# Designing a minibinder for a DUF3144 protein

The target is a DUF3144 domain-containing protein from the Telluria group.

Target sequence: MSEQATQQQQNDDQKFFENIDAYIALANAHENSNKGAPQLVGASLLFAAARYNIFLVARAQGDLETYNGKKEEAKSYFMDQFSKMFDDNWNDYNQHFEQYRNQK

Starting binder sequence: MTMKERSKQEQDATLDRLDEIAEAAAGVDDELYNRVRRLKMKLYGLYHMVFIGGDESAAREIERIYREVVLN

Predicted structure:
């Protein structure tokens, strides 16, 4: 049990990082294939993230009343998490600005 | 204070401490900087698994990391 739980956690961590890379690769592919200006690709990605996570919240609730009761908590959680992710990525880009900006 | 408020305080403390470590490592120790960055990314995944699904294994890992980073 302890060893199995540790292996499952490592597998989940790896999937998480792989999924992030895959989503970014898809966004880059859309930009490279001229499927809209970069800002349109970014806006689409942002909306899709919001939509999918609402789907997850809704699936976790047993009915509409419970779903509606979760709105402020879920919104507060997602906004707080996104704010932290935003700051992390802003600071990372700040630290590597010239390196990242010179990449095509 | 409620369990949700305590959990958020511990989450904030963990991320704040990791931010301090990353800031100190930036431009000085790339290996440490990158390890801290990846640990924060892992934490965002764990926090989400707990918030959405109440994952007990993720909750235990979060507490382990909190104790290691903040209390130790």
């Amino acid at each position: 049990m302890s060893e199995q739980a540790t292996q499952q956690q490592q597998n989940d961590d790896q999937k998480f990082f792989e999924n992030i890379d895959a989503y970014i690769a898809l966004a880059n592919a859309h930009e490279n294939s001229n499927k809209g200006a970069p800002q349109l690709v970014g806006a689409s990605l942002l909306f899709a993230a919001a939509r999918y996570n609402i789907f997850l919240v809704a699936r976790a609730q047993g009915d509409l009343e419970t779903y509606n009761g979760k709105k402020e908590e879920a919104k507060s959680y997602f906004m707080d998490q996104f704010s932290k992710m935003f700051d992390d990525n802003w600071n990372d880009y700040n630290q590597h600005f010239e390196q990242y900006r010179n990449q095509k | 204070m409620t369990m949700k408020e305590r959990s958020k305080q511990e989450q904030d403390a963990t991320l704040d401490r990791l931010d301090e470590i990353a800031e100190a490592a930036a431009g000085v120790d790339d290996e440490l900087y990158n390890r801290v960055r990846r640990l924060k990314m892992k934490l965002y995944g764990l926090y989400h698994m707990v918030f959405i699904g109440g994952d007990e294994s993720a909750a235990r890992e979060i507490e382990r990391i909190y104790r290691e980073v903040v209390l130790n």

All structures and binding outcomes here are computed, and none has been checked by experiment.

## Mutant 1: S57R

Q: S57, in the binder's third helix, grazes target Q9. If we swap in S57R, is the binder predicted to hold on any differently?

A: Not really, so the starting design remains the parent sequence. R57 packs against target Q8 and forms a salt bridge with target D12, while binder Y47 loses target Q81. The gain and loss may offset each other.

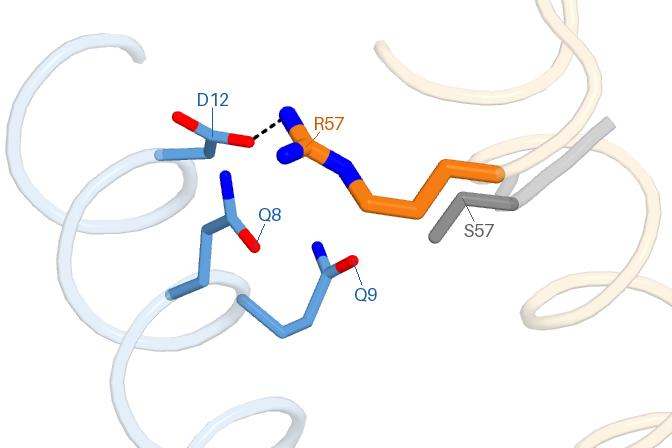
S57R near target Q8, Q9 and D12, with the old side chain gray, the new one orange and target residues blue. Only one of the repeated predictions is pictured each time, with dashes for its possible hydrogen bonds; the discussion ignores those that don't recur across predictions.

## Mutant 2: G27N/F51M

Q: Binder loop residue G27 brushes target Q95, and F51 in helix 2 rests against target E73, A74 and Y77. Does G27N/F51M hurt or help predicted binding?

A: It hurts badly, and both edits are dropped. The mutant has no reliable placement on the target. Losing either glycine's backbone freedom or the aromatic ring could be responsible.

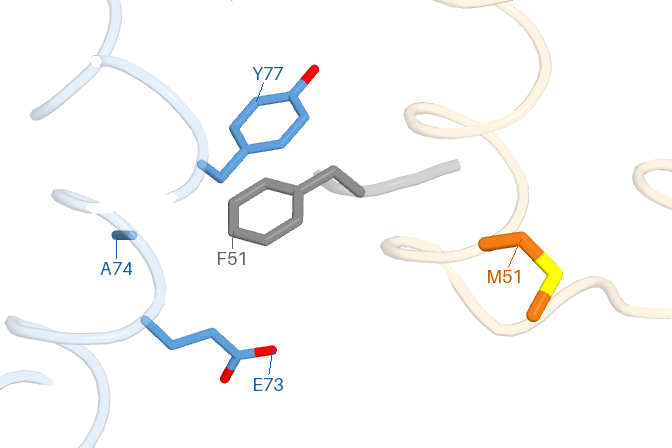
F51M overlaid on the parent's pose, with target E73, A74 and Y77.

## Mutant 3: Q11M/H48Y

Q: Binder Q11 in helix 1 skims target D80, Q81 and K84. H48 in helix 2 hydrogen-bonds to target N53 and Y77 and packs against F78. Is predicted binding lower or higher after Q11M/H48Y?

A: Neither, so the parent sequence stays. M11 only grazes target Q81. Y48 keeps the N53 bond and a backbone bond to Y77, and packs against N53, L56, Y77 and F78, though binder K40, Y47 and I52 lose contacts. Another polar ring appears acceptable here.

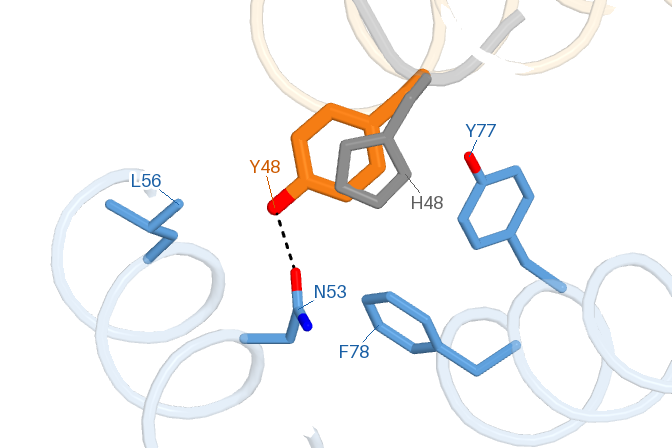
H48Y among target N53, L56, Y77 and F78.

## Mutant 4: F51M

Q: Binder F51 lies against target E73, A74 and Y77. Claim: F51M alone is predicted to bind better than the parent sequence. Agree or disagree?

A: Disagree; it fares far worse and is discarded. No dependable pose emerges, so this edit suffices to cause the collapse seen with G27N/F51M. Flexible methionine probably cannot replace the broad, rigid ring.

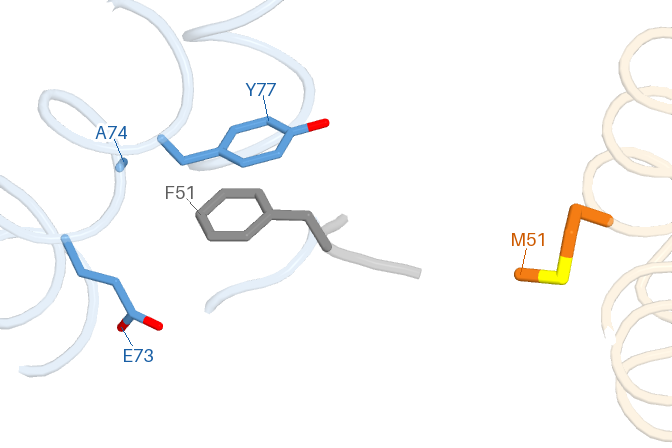
F51M superimposed on the parent's pose, beside target E73, A74 and Y77.

## Mutant 5: R37F

Q: Binder R37 in helix 2 hydrogen-bonds to target N89 and forms a salt bridge with D92. With R37F swapped in, does the predicted hold change?

A: Yes, it improves, and this mutant becomes the parent sequence. F37 packs against target D88 and D92, while binder Y47 and H48 gain packing on target Y77. Covering this surface with a ring may be worth more than polar bonds that compete with water.

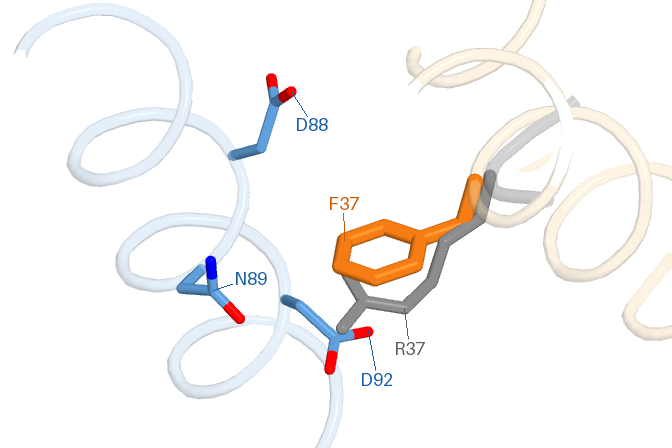
R37F with target D88, N89 and D92.

## Mutant 6: M41V/Y44R

Q: In binder helix 2, M41 touches target F17, while Y44 packs against K84 and M85 and hydrogen-bonds to D88 and the K84 backbone. Does M41V/Y44R hurt or help modelled binding?

A: It hurts severely, and neither edit is kept. No trustworthy pose remains. Valine has less reach and suits helices less well, and arginine removes a central ring, but their effects cannot be separated.

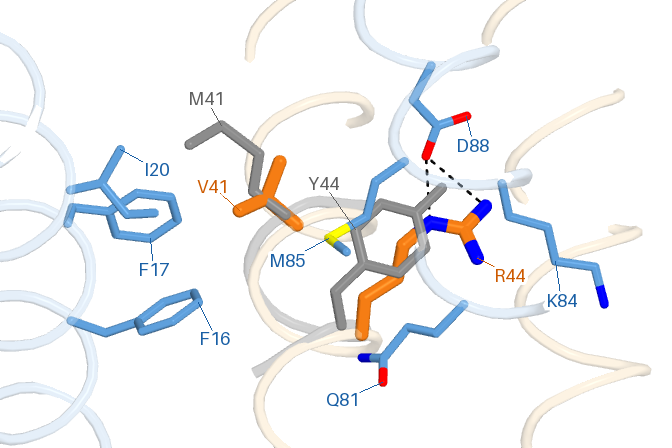
M41V/Y44R with target residues including F17, K84, M85 and D88.

## Mutant 7: K4Y/Q11L

Q: In binder helix 1, K4 forms a salt bridge with target E73 near the like-charged K70, and Q11 grazes Q81. Is predicted binding lower or higher after K4Y/Q11L?

A: Lower, so the parent sequence stands. Y4 only brushes target E73, and L11 remains marginal at Q81. The missing salt bridge is a plausible cause, though L11 may contribute.

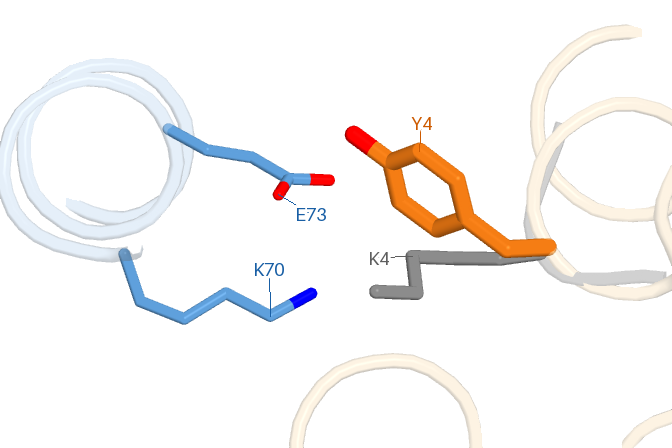
K4Y beside target K70 and E73.

## Mutant 8: S57R

Q: Binder S57 still skims target Q9. Claim: with F37 in place, S57R is predicted to beat the parent sequence. Agree or disagree?

A: Disagree; it is about equal and is not adopted. R57 again reaches target Q8 and D12, this time at no cost elsewhere. A salt bridge at this probably exposed edge seems to add little.

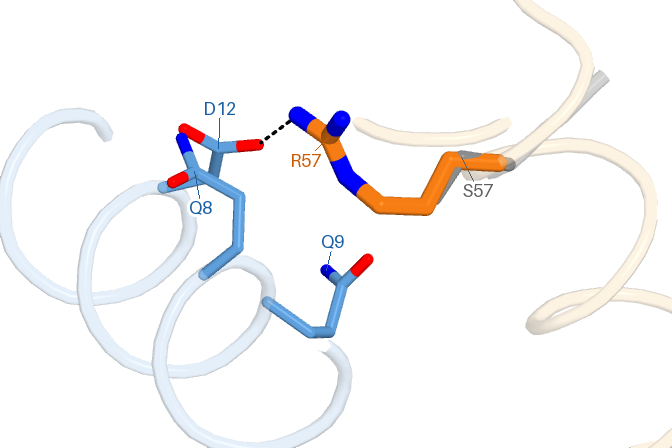
S57R with target Q8, Q9 and D12.

## Mutant 9: K8T/Y33R

Q: Binder K8 in helix 1 pairs with target D80 near K84. Y33 in helix 2 hydrogen-bonds to target D92 and rests on H96. If we swap in K8T/Y33R, does the modelled grip change?

A: Yes, it weakens, and both edits are dropped. T8 makes no lasting contact, and R33 bonds to and packs against target Q95 instead. Losing the salt bridge, the ring or both could explain the decline.

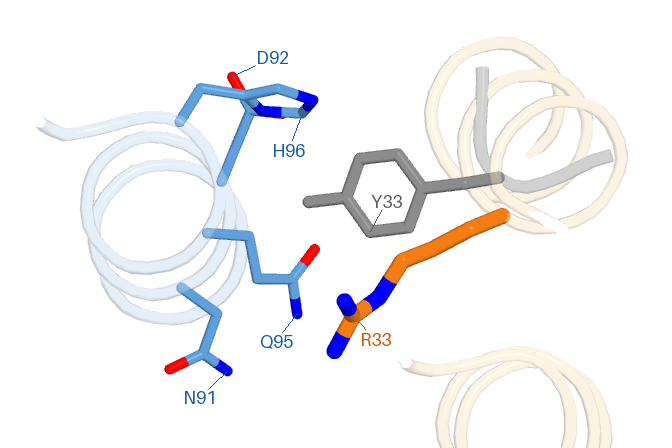
Y33R near target N91, D92, Q95 and H96.

## Mutant 10: A26K/Y33W

Q: Binder loop residue A26 touches target Q95, and Y33 meets D92 and H96. Does A26K/Y33W hurt or help predicted binding?

A: It helps, and both edits enter the parent sequence. K26 still touches target Q95. W33 keeps the D92 hydrogen bond and spreads over N91, D92 and Q95, while binder D30 takes up target H96 and F37 gains N89. The larger ring plausibly covers this patch better, but neither edit is tested alone.

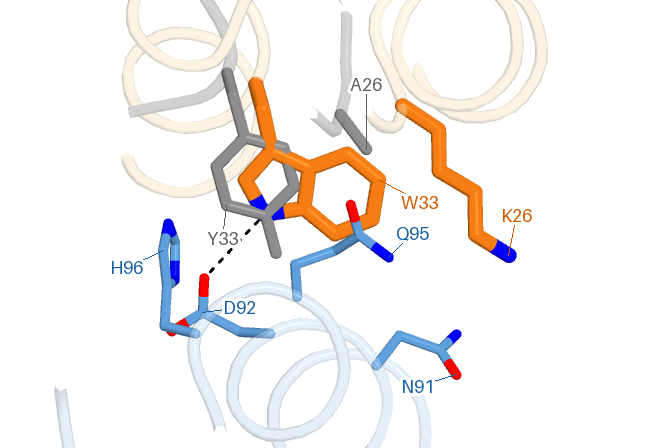
A26K/Y33W with target N91, D92, Q95 and H96.

## Mutant 11: S57R

Q: With K26 and W33 present, binder S57 still sits just within reach of target Q9. Is predicted binding lower or higher after S57R?

A: Essentially the same, so serine stays. R57 makes the same contacts with target Q8 and D12, suggesting again that this edge matters little.

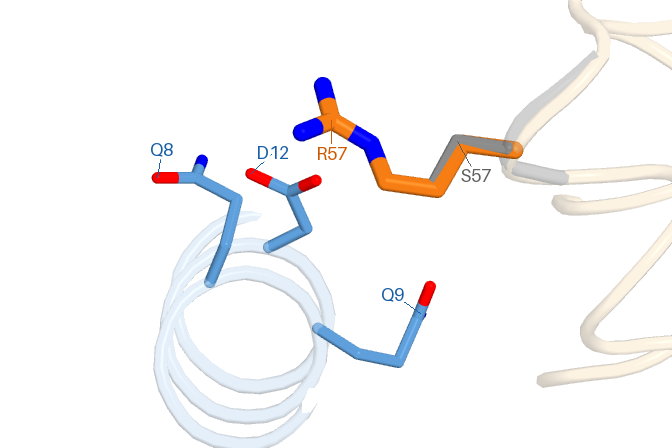
S57R alongside target Q8, Q9 and D12.

## Mutant 12: Y47L

Q: Binder Y47 in helix 2 now packs against target Y77. Claim: Y47L is predicted to bind better than the parent sequence. Agree or disagree?

A: Agree, and L47 is carried forward. It keeps the Y77 contact, while binder Y44 and H48 gain backbone hydrogen bonds with target K84 and Y77, respectively. Binder L15 and F51 lose some packing, but the smaller side chain may let the helix seat better.

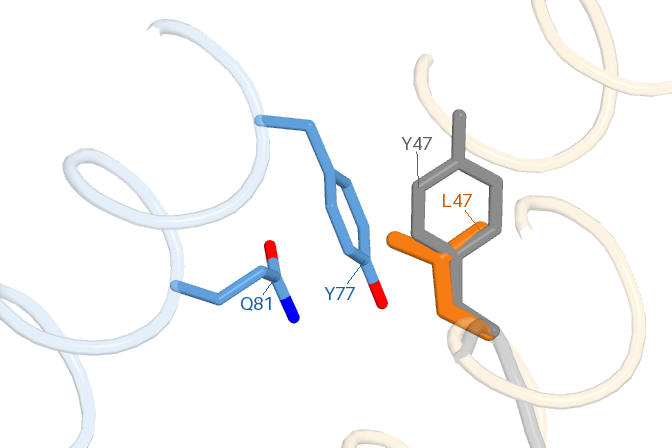
Y47L beside target Y77 and Q81.

## Mutant 13: N34S/F51M

Q: In binder helix 2, N34 skims target D92 and H96, and F51 packs against E73 and Y77. Does swapping in N34S/F51M alter the predicted hold?

A: Yes, it loosens, and the parent sequence is retained. S34 has no steady partner. M51 touches target Y77 but not E73, and binder K4 loses its E73 salt bridge. The earlier F51M result makes that edit the likelier cause, although this mutant keeps a pose.

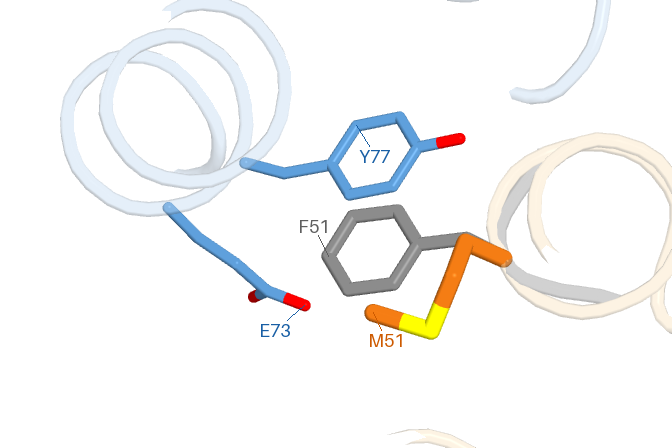
F51M with target E73 and Y77.

## Mutant 14: F51Q

Q: Binder F51 spans target E73 and Y77. Does F51Q hurt or help computed binding?

A: It hurts greatly and is rejected. Q51 touches only target Y77, and binder K4 again loses E73. Like methionine, glutamine lacks the flat ring that seems to steady this end of the interface.

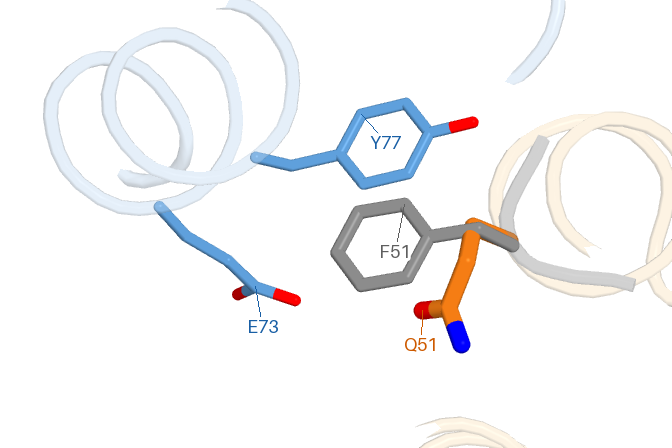
F51Q beside target E73 and Y77.

## Mutant 15: Y44E

Q: Binder Y44 lies across target K84, M85 and D88, hydrogen-bonding to D88 and the K84 backbone. Is predicted binding lower or higher after Y44E?

A: Much lower, so tyrosine stays. E44 touches target M85 and makes a backbone bond with Q81, but puts a negative charge near D88. Binder K8 also loses its salt bridge to target D80. Repulsion and reduced packing probably both count.

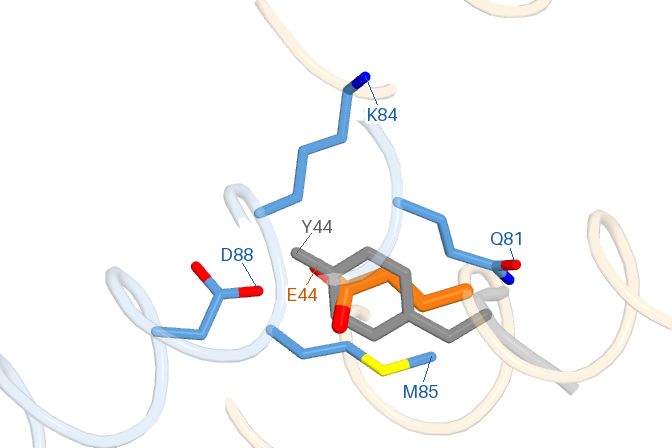
Y44E among target Q81, K84, M85 and D88.

## Mutant 16: H48L

Q: Binder H48 hydrogen-bonds to target N53 and Y77 and packs against Y77 and F78. Claim: H48L is predicted to outdo the parent sequence. Agree or disagree?

A: Disagree; it does far worse and is set aside. L48 keeps the packing and a backbone bond to target Y77, but its side chain cannot hydrogen-bond. Since the Y48 mutant keeps the N53 bond and holds up, this site probably needs a polar ring.

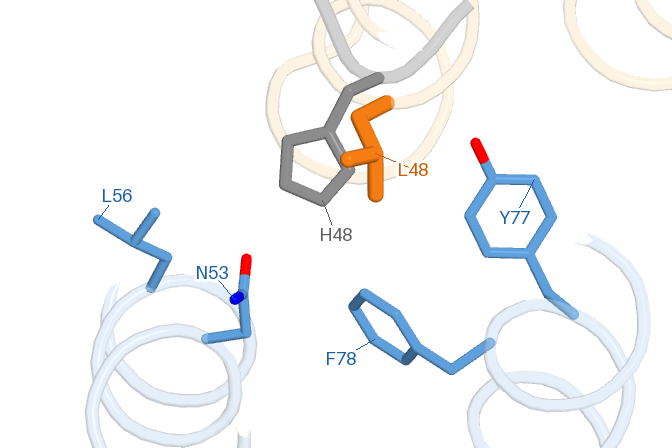
H48L with target N53, L56, Y77 and F78.

## Mutant 17: K40H

Q: Binder K40 in helix 2 packs against target D88 and forms a salt bridge with it. With K40H swapped in, is the binder expected to hold on differently?

A: Yes, far more weakly, so lysine stays. H40 still touches target D88, but the salt bridge is gone. Histidine is shorter and mostly uncharged at neutral pH, so it likely leaves that acid poorly compensated.

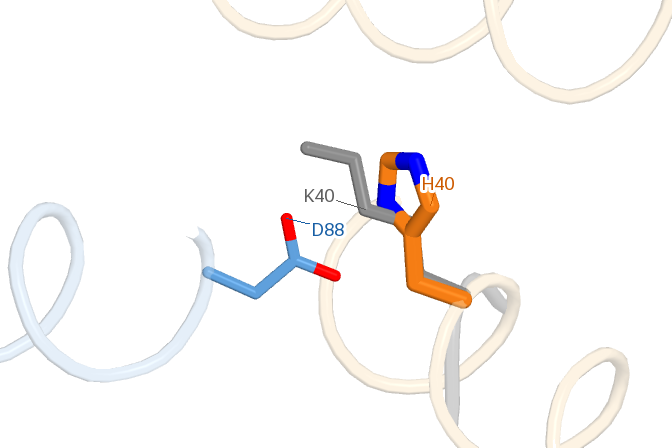
K40H next to target D88.

## The resulting design

The best design carries A26K/Y33W/R37F/Y47L. It has a confidently modelled interface and is predicted to bind far better than the starting design.

Final binder sequence: MTMKERSKQEQDATLDRLDEIAEAAKGVDDELWNRVFRLKMKLYGLLHMVFIGGDESAAREIERIYREVVLN

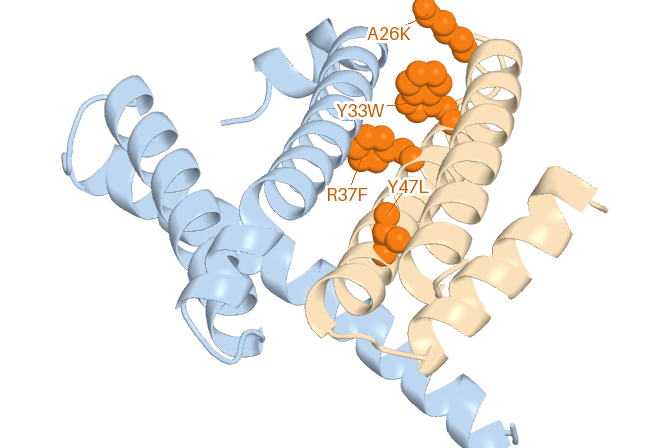
The whole final complex, with the target pale blue, the binder pale orange and side chains that differ from the start as orange spheres.

## What this target wants

The predictions favor an interface carried by binder helix 2. They support phenylalanine at 51 against target E73 and Y77, a hydrogen-bonding ring at 48 toward N53, tyrosine at 44 across K84, M85 and D88, and lysine at 40 to pair with D88. Leucine does better than tyrosine at 47, and phenylalanine better than arginine at 37. Tryptophan at 33 looks suited to target N91, D92 and Q95, though its gain comes together with K26.

With less certainty, because they change only alongside other edits, the predictions favor keeping binder M41 against target F17, and K4 and K8 opposite target E73 and D80. They argue against flexible replacements for the ring at 51, a purely nonpolar side chain at 48, an acid at 44 and loss of the charge at 40. An extra salt bridge from binder position 57 brings no predicted benefit.